Fitting a helical minibinder to a CBS domain protein

The site on this target, a CBS domain-containing protein from Thermoproteaceae, posed a problem of mixed chemistry. Its helices displayed aliphatic and aromatic side chains among arginines and acidic residues. A binder had to cover the nonpolar surface while leaving the charged groups either solvated or suitably paired. All structures and binding effects described here were computed, and none has been tested by experiment.

Target sequence: MLVKEILRRPPVTIRADATVEEAADLMAKENVGLLVIVRDNPKRPVGVISERDIIRAISRKIPLTTTVDRVGTMEKFIWIREDETVYRAAYLMRKHHIRHLVVLNEGGDLVGVLSVRDLIAEDKIIESLSADRRPSSKE

Starting binder sequence: MTLEETLKSMDAEQLLDFLVILQMKKDGEPDEDYAYEQIDELGIKDEQLDEVKEEVIRYIRERQ

The binder had 64 residues, so every higher residue number below belongs to the target. In the starting model, binder helix 2 laid L16, V20, I21 and M24 against target L119, I120, A90, R94 and Y91, while E13 and D17 paired with target R99 and R94. Binder helix 4 covered target I120 and I126. This sequence was the first working design, and each candidate was made from, and compared with, the working design of the moment.

1. Q23W was judged likely to be detrimental to binding the target. Binder Q23, on helix 2, had rested against target Y87, whereas the tryptophan variant could not be placed reliably on the target. The rigid indole may have been difficult to accommodate, and the edit was dropped.

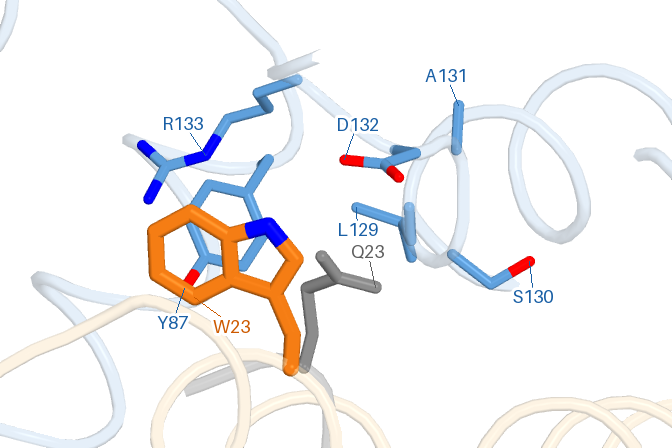
Q23W overlaid on the earlier pose near target Y87 and L129 to R133, with the old side chain gray, the new one orange and target residues blue. Each close-up shows one of several predicted models, with close polar atoms joined by dashes; the text goes by what most predictions agree on, which may be fewer bonds.

2. With D17E/D33H adopted, the target was expected to be held more weakly. Binder D17 had formed a salt bridge with target R94, while loop residue D33 had no steady partner. The candidate gave no dependable model of the complex, so the effect of lengthening one acid could not be separated from that of removing the other. Neither edit was kept.

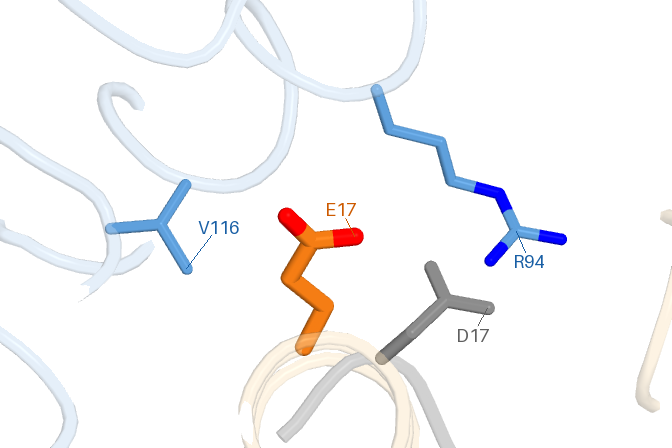
D17E beside target R94 and V116.

3. The predicted outcome of L19Q/R61N was a loss of binding. Binder L19 had only grazed target I126, L129 and S130, but R61 on helix 4 had paired with both D123 and E127. Asparagine is too short and lacks the charge to replace those salt bridges, although the polar edit at 19 could also have been responsible. No clear binding mode emerged, and the pair was discarded.

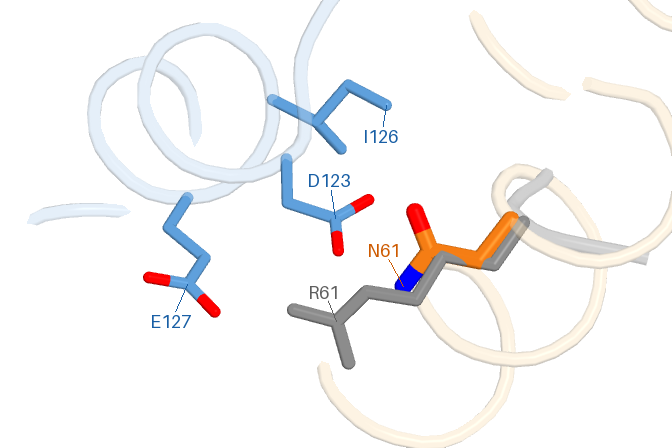
R61N overlaid on the earlier pose near target D123, I126 and E127.

4. The computed outcome of Q23H for engagement of the target was no real change. Histidine kept the contact with target Y87 and added a hydrogen bond to the backbone of L129. Meanwhile binder D27 and E29 lost their salt bridges to target R133, perhaps offsetting the new bond. The working design kept Q23.

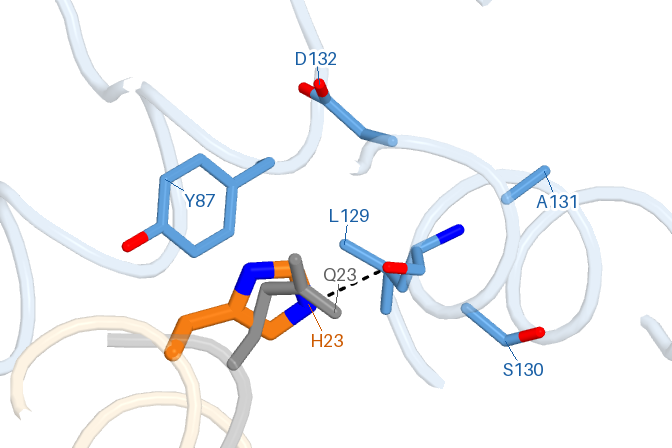
Q23H beside target Y87 and L129 to D132.

5. When introduced into this binder, I57S impaired predicted binding. Isoleucine on helix 4 had lain against target I126, and with serine the placement of the binder became uncertain. Such a small polar side chain probably covered too little of that hydrophobic neighbor. The edit was rejected.

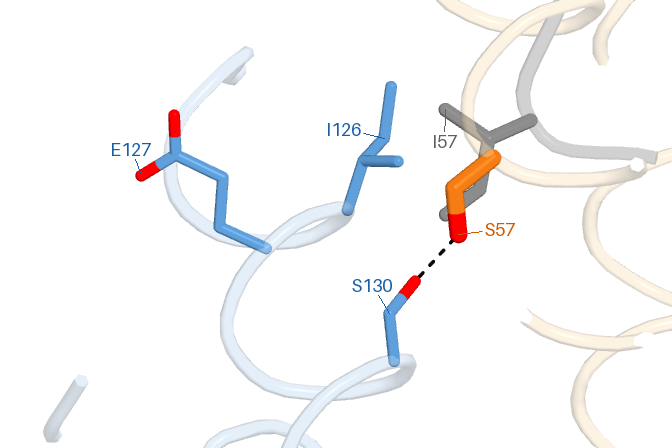
I57S beside target I126, E127 and S130.

6. As for I57W, the binder ended up binding worse in the prediction. Again, no reliable complex was found once the isoleucine touching target I126 had been replaced. Extra hydrophobic bulk was evidently no substitute, possibly because a broad ring fitted the space poorly, and I57 stayed.

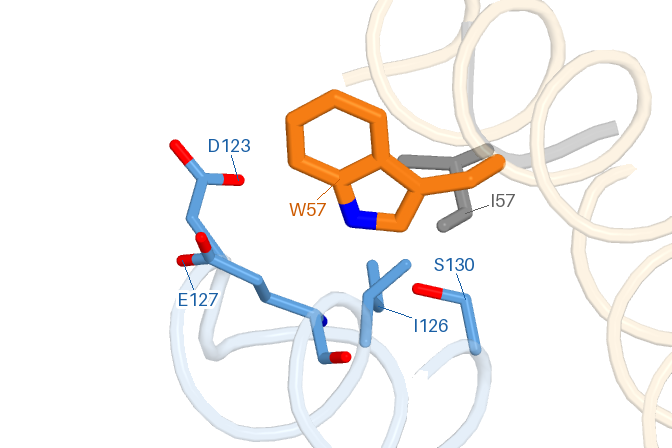
I57W beside target D123, I126, E127 and S130.

7. K26Q was predicted to be neutral for binding relative to the working design. The lysine on helix 2 had made no lasting contact, and glutamine merely brushed target R134. Elsewhere, binder L19 settled against target L129 and E29 lost its salt bridge to R133. Position 26 appeared peripheral in this design, and the edit was not retained.

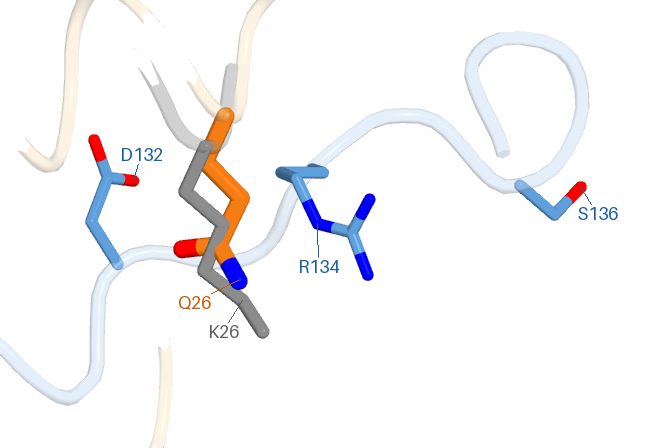
K26Q beside target D132, R134 and S136.

8. With D33E in place, the target was expected to be held about equally tightly. The longer acid reached from its loop to form a hydrogen bond with target H97, where aspartate had lacked a partner. The salt bridges from binder D27 and E29 to target R133 disappeared, suggesting an even trade. The starting sequence remained the working design.

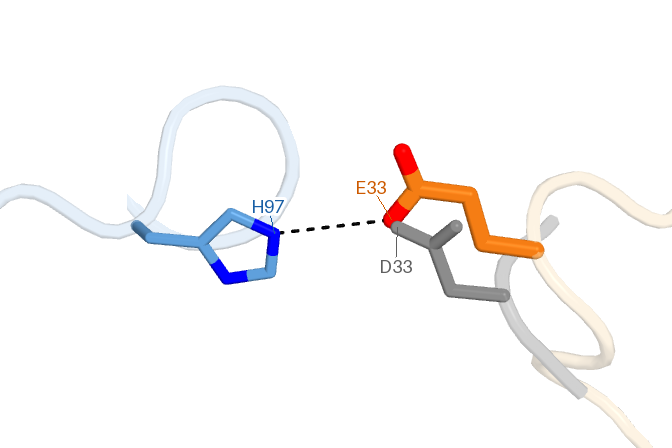
D33E beside target H97.

9. The modeled outcome of I57K was a large gain in binding. Lysine preserved the contact with target I126, formed a salt bridge with E127 and donated a hydrogen bond to S130. Its methylene chain apparently did the work of the isoleucine while its amine reached polar neighbors, a combination that neither serine nor tryptophan offered. Binder L19 and Q23 also closed on target S130, although D17 lost its salt bridge to R94. This candidate became the working design.

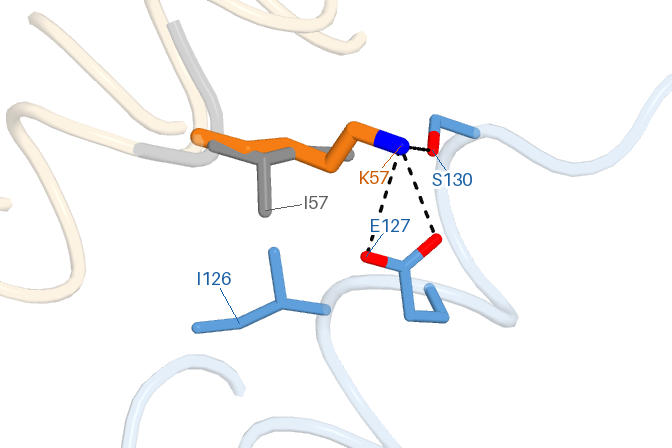
I57K beside target I126, E127 and S130.

10. The predicted outcome of E13D for engagement of the target was an improvement. Glutamate on helix 2 had touched target V116 and paired with R99, and aspartate kept the salt bridge with one methylene fewer. Binder V20 gained contacts with target Y91 and R94, as did L19 with L129, so the shorter acid may have let the helix seat more closely. E13D was carried forward.

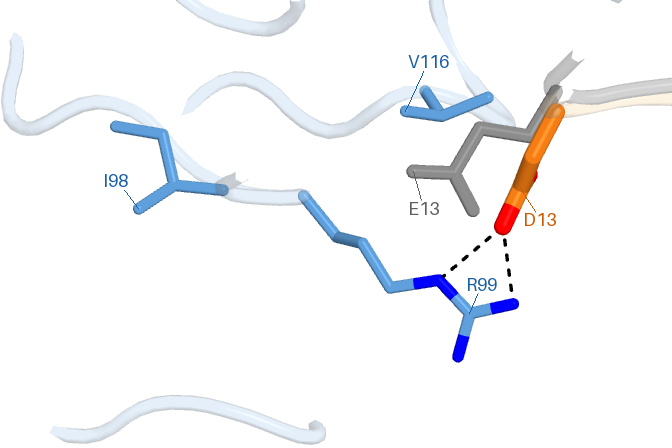
E13D beside target I98, R99 and V116.

11. When introduced together, Q23R/Q64R improved computed binding. Like the glutamine before it, binder R23 lay against target Y87 and S130, but it also formed hydrogen bonds to the backbone of S128, L129 and A131. At the binder's C terminus, R64 kept a bond to the backbone of target I120, spread along I120 to E122, and turned a hydrogen bond with D123 into a salt bridge. Arginine's long reach and multiple donors suit both carbonyls and carboxylates. Both edits were kept, though their separate contributions were unknown.

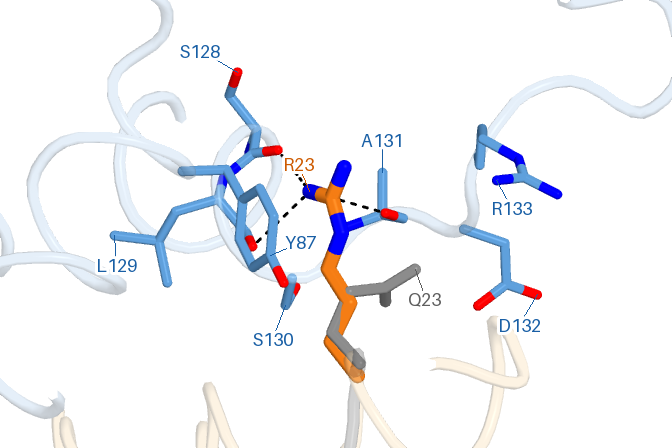
Q23R beside target Y87 and S128 to R133.

12. As for D13Y, the binder was predicted to end up binding worse. Tyrosine touched target R99 and V116, as aspartate did in the current model. Elsewhere, binder D17 regained its salt bridge to target R94 and D27 lost a bond to the R133 backbone. These contacts did not clearly explain the loss, though removing a negative charge beside R99 was a plausible cause. D13 stayed.

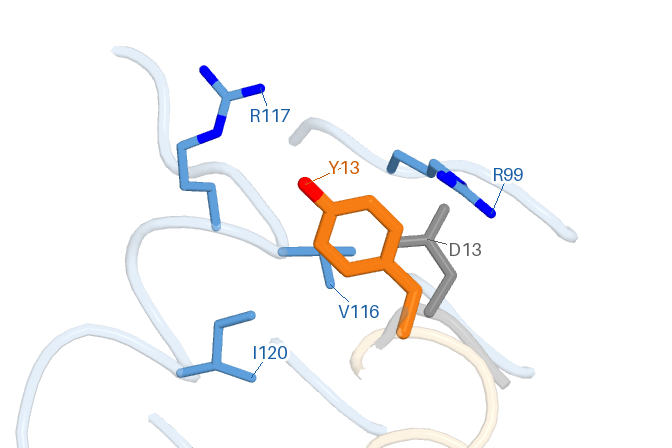
D13Y beside target R99, V116, R117 and I120.

13. A12L/D17Y was judged likely to benefit binding relative to the working design. On helix 2, leucine made firm contact with target I120, which alanine had scarcely reached. Y17 gave up the aspartate's salt bridge, by then with target R99, but lay across M93, R94 and H97 and formed a hydrogen bond to the backbone of I98. Binder D33 also paired with target R94. The larger side chains probably buried more surface, but neither could be credited alone. Both entered the working design.

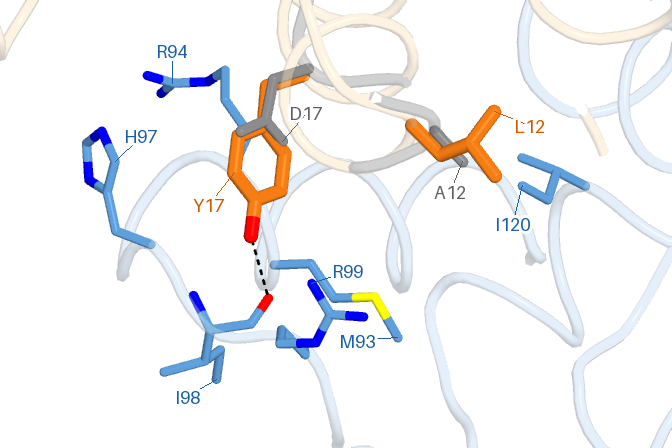
A12L and D17Y beside target M93, R94, H97, I98, R99 and I120.

14. With K57L adopted, the target was expected to be held far more weakly. Leucine still touched target I126 but could not replace the lysine's salt bridge to E127. Binder R61 paired with E127 instead, without rescuing the result, and several helix 2 contacts were lost. This supported the inference that position 57 needed the amine as well as the hydrocarbon chain, and K57 was retained.

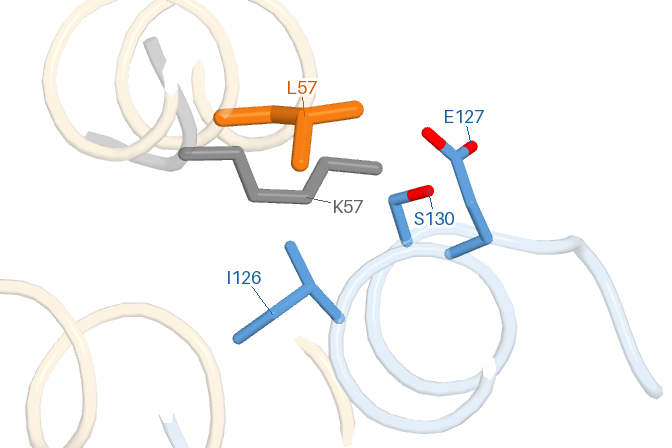
K57L beside target I126, E127 and S130.

15. The predicted outcome of E29A/R64L was a large loss of binding. Binder loop residue E29 had only skimmed target Y87, whereas R64 had bonded to the I120 backbone and paired with D123. Loss of the arginine was therefore the likelier cause, but the edits were not tested apart and the candidate had no trustworthy bound structure. Both were rejected.

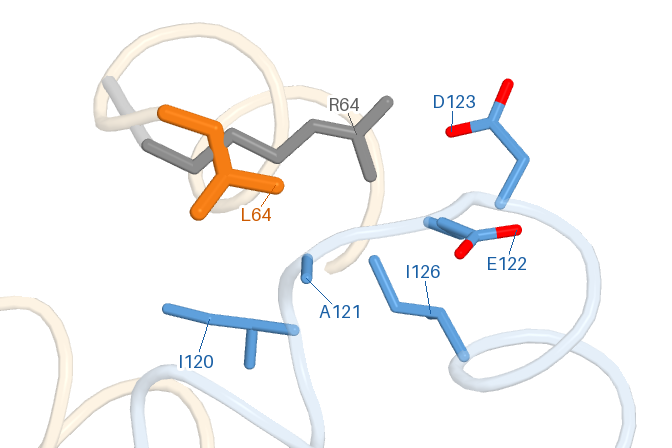
R64L overlaid on the earlier pose near target I120 to D123 and I126.

16. The computed outcome of L19I for engagement of the target was a severe loss. Binder L19 had rested on target L129 and S130, and its isomer yielded no convincing complex. Isoleucine branches at the beta carbon, which may have disturbed the local fit or helix 2 itself. The working design kept L19.

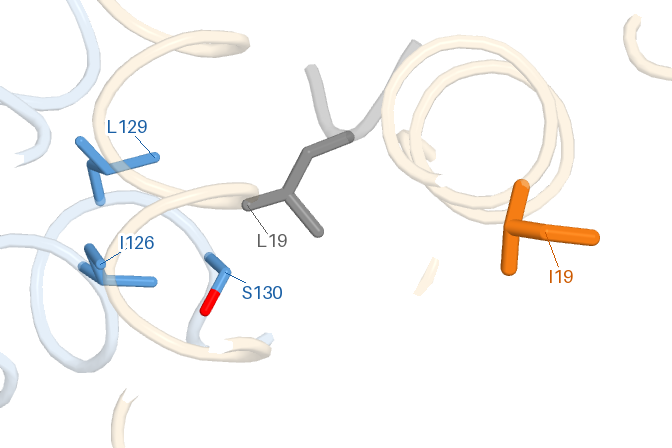
L19I overlaid on the earlier pose near target I126, L129 and S130.

The best design was thus candidate 13, which carried A12L/E13D/D17Y/Q23R/I57K/Q64R. It was predicted to bind far better than the starting sequence, and its interface was modeled with confidence.

Final binder sequence: MTLEETLKSMDLDQLLYFLVILRMKKDGEPDEDYAYEQIDELGIKDEQLDEVKEEVKRYIRERR

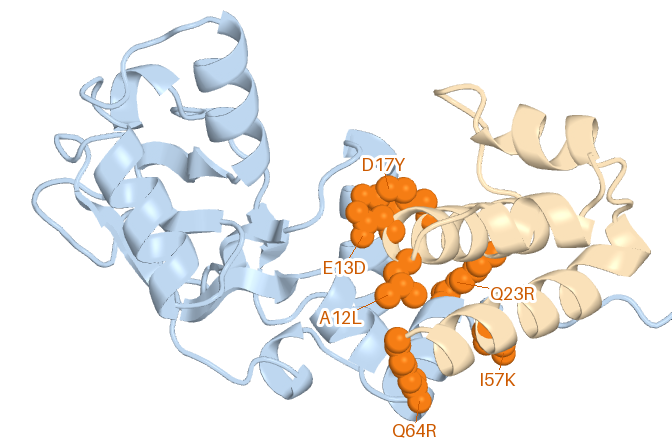
The final complex, with the target pale blue, the binder pale orange and the side chains that differ from the start as orange spheres.

Taken together, the predictions favored a closely fitted nonpolar core bordered by matched polar groups. Binder L12, L16, L19 and I60 covered the target patch formed by V116, L119, I120 and L129, while Y17, V20, I21 and M24 covered the stretch from A90 to H97. Around this core, the models preferred a short acid at binder position 13 for target R99 and, most clearly, a lysine at 57 that could both lie on I126 and pair with E127. Arginines at 23 and 64, facing the target backbone and D123, were supported only as a pair, as were L12 and Y17. The predictions argued against tryptophan at 23, tyrosine at 13, isoleucine at 19 and every uncharged residue tried at 57, and less directly against giving up the arginines at 61 and 64.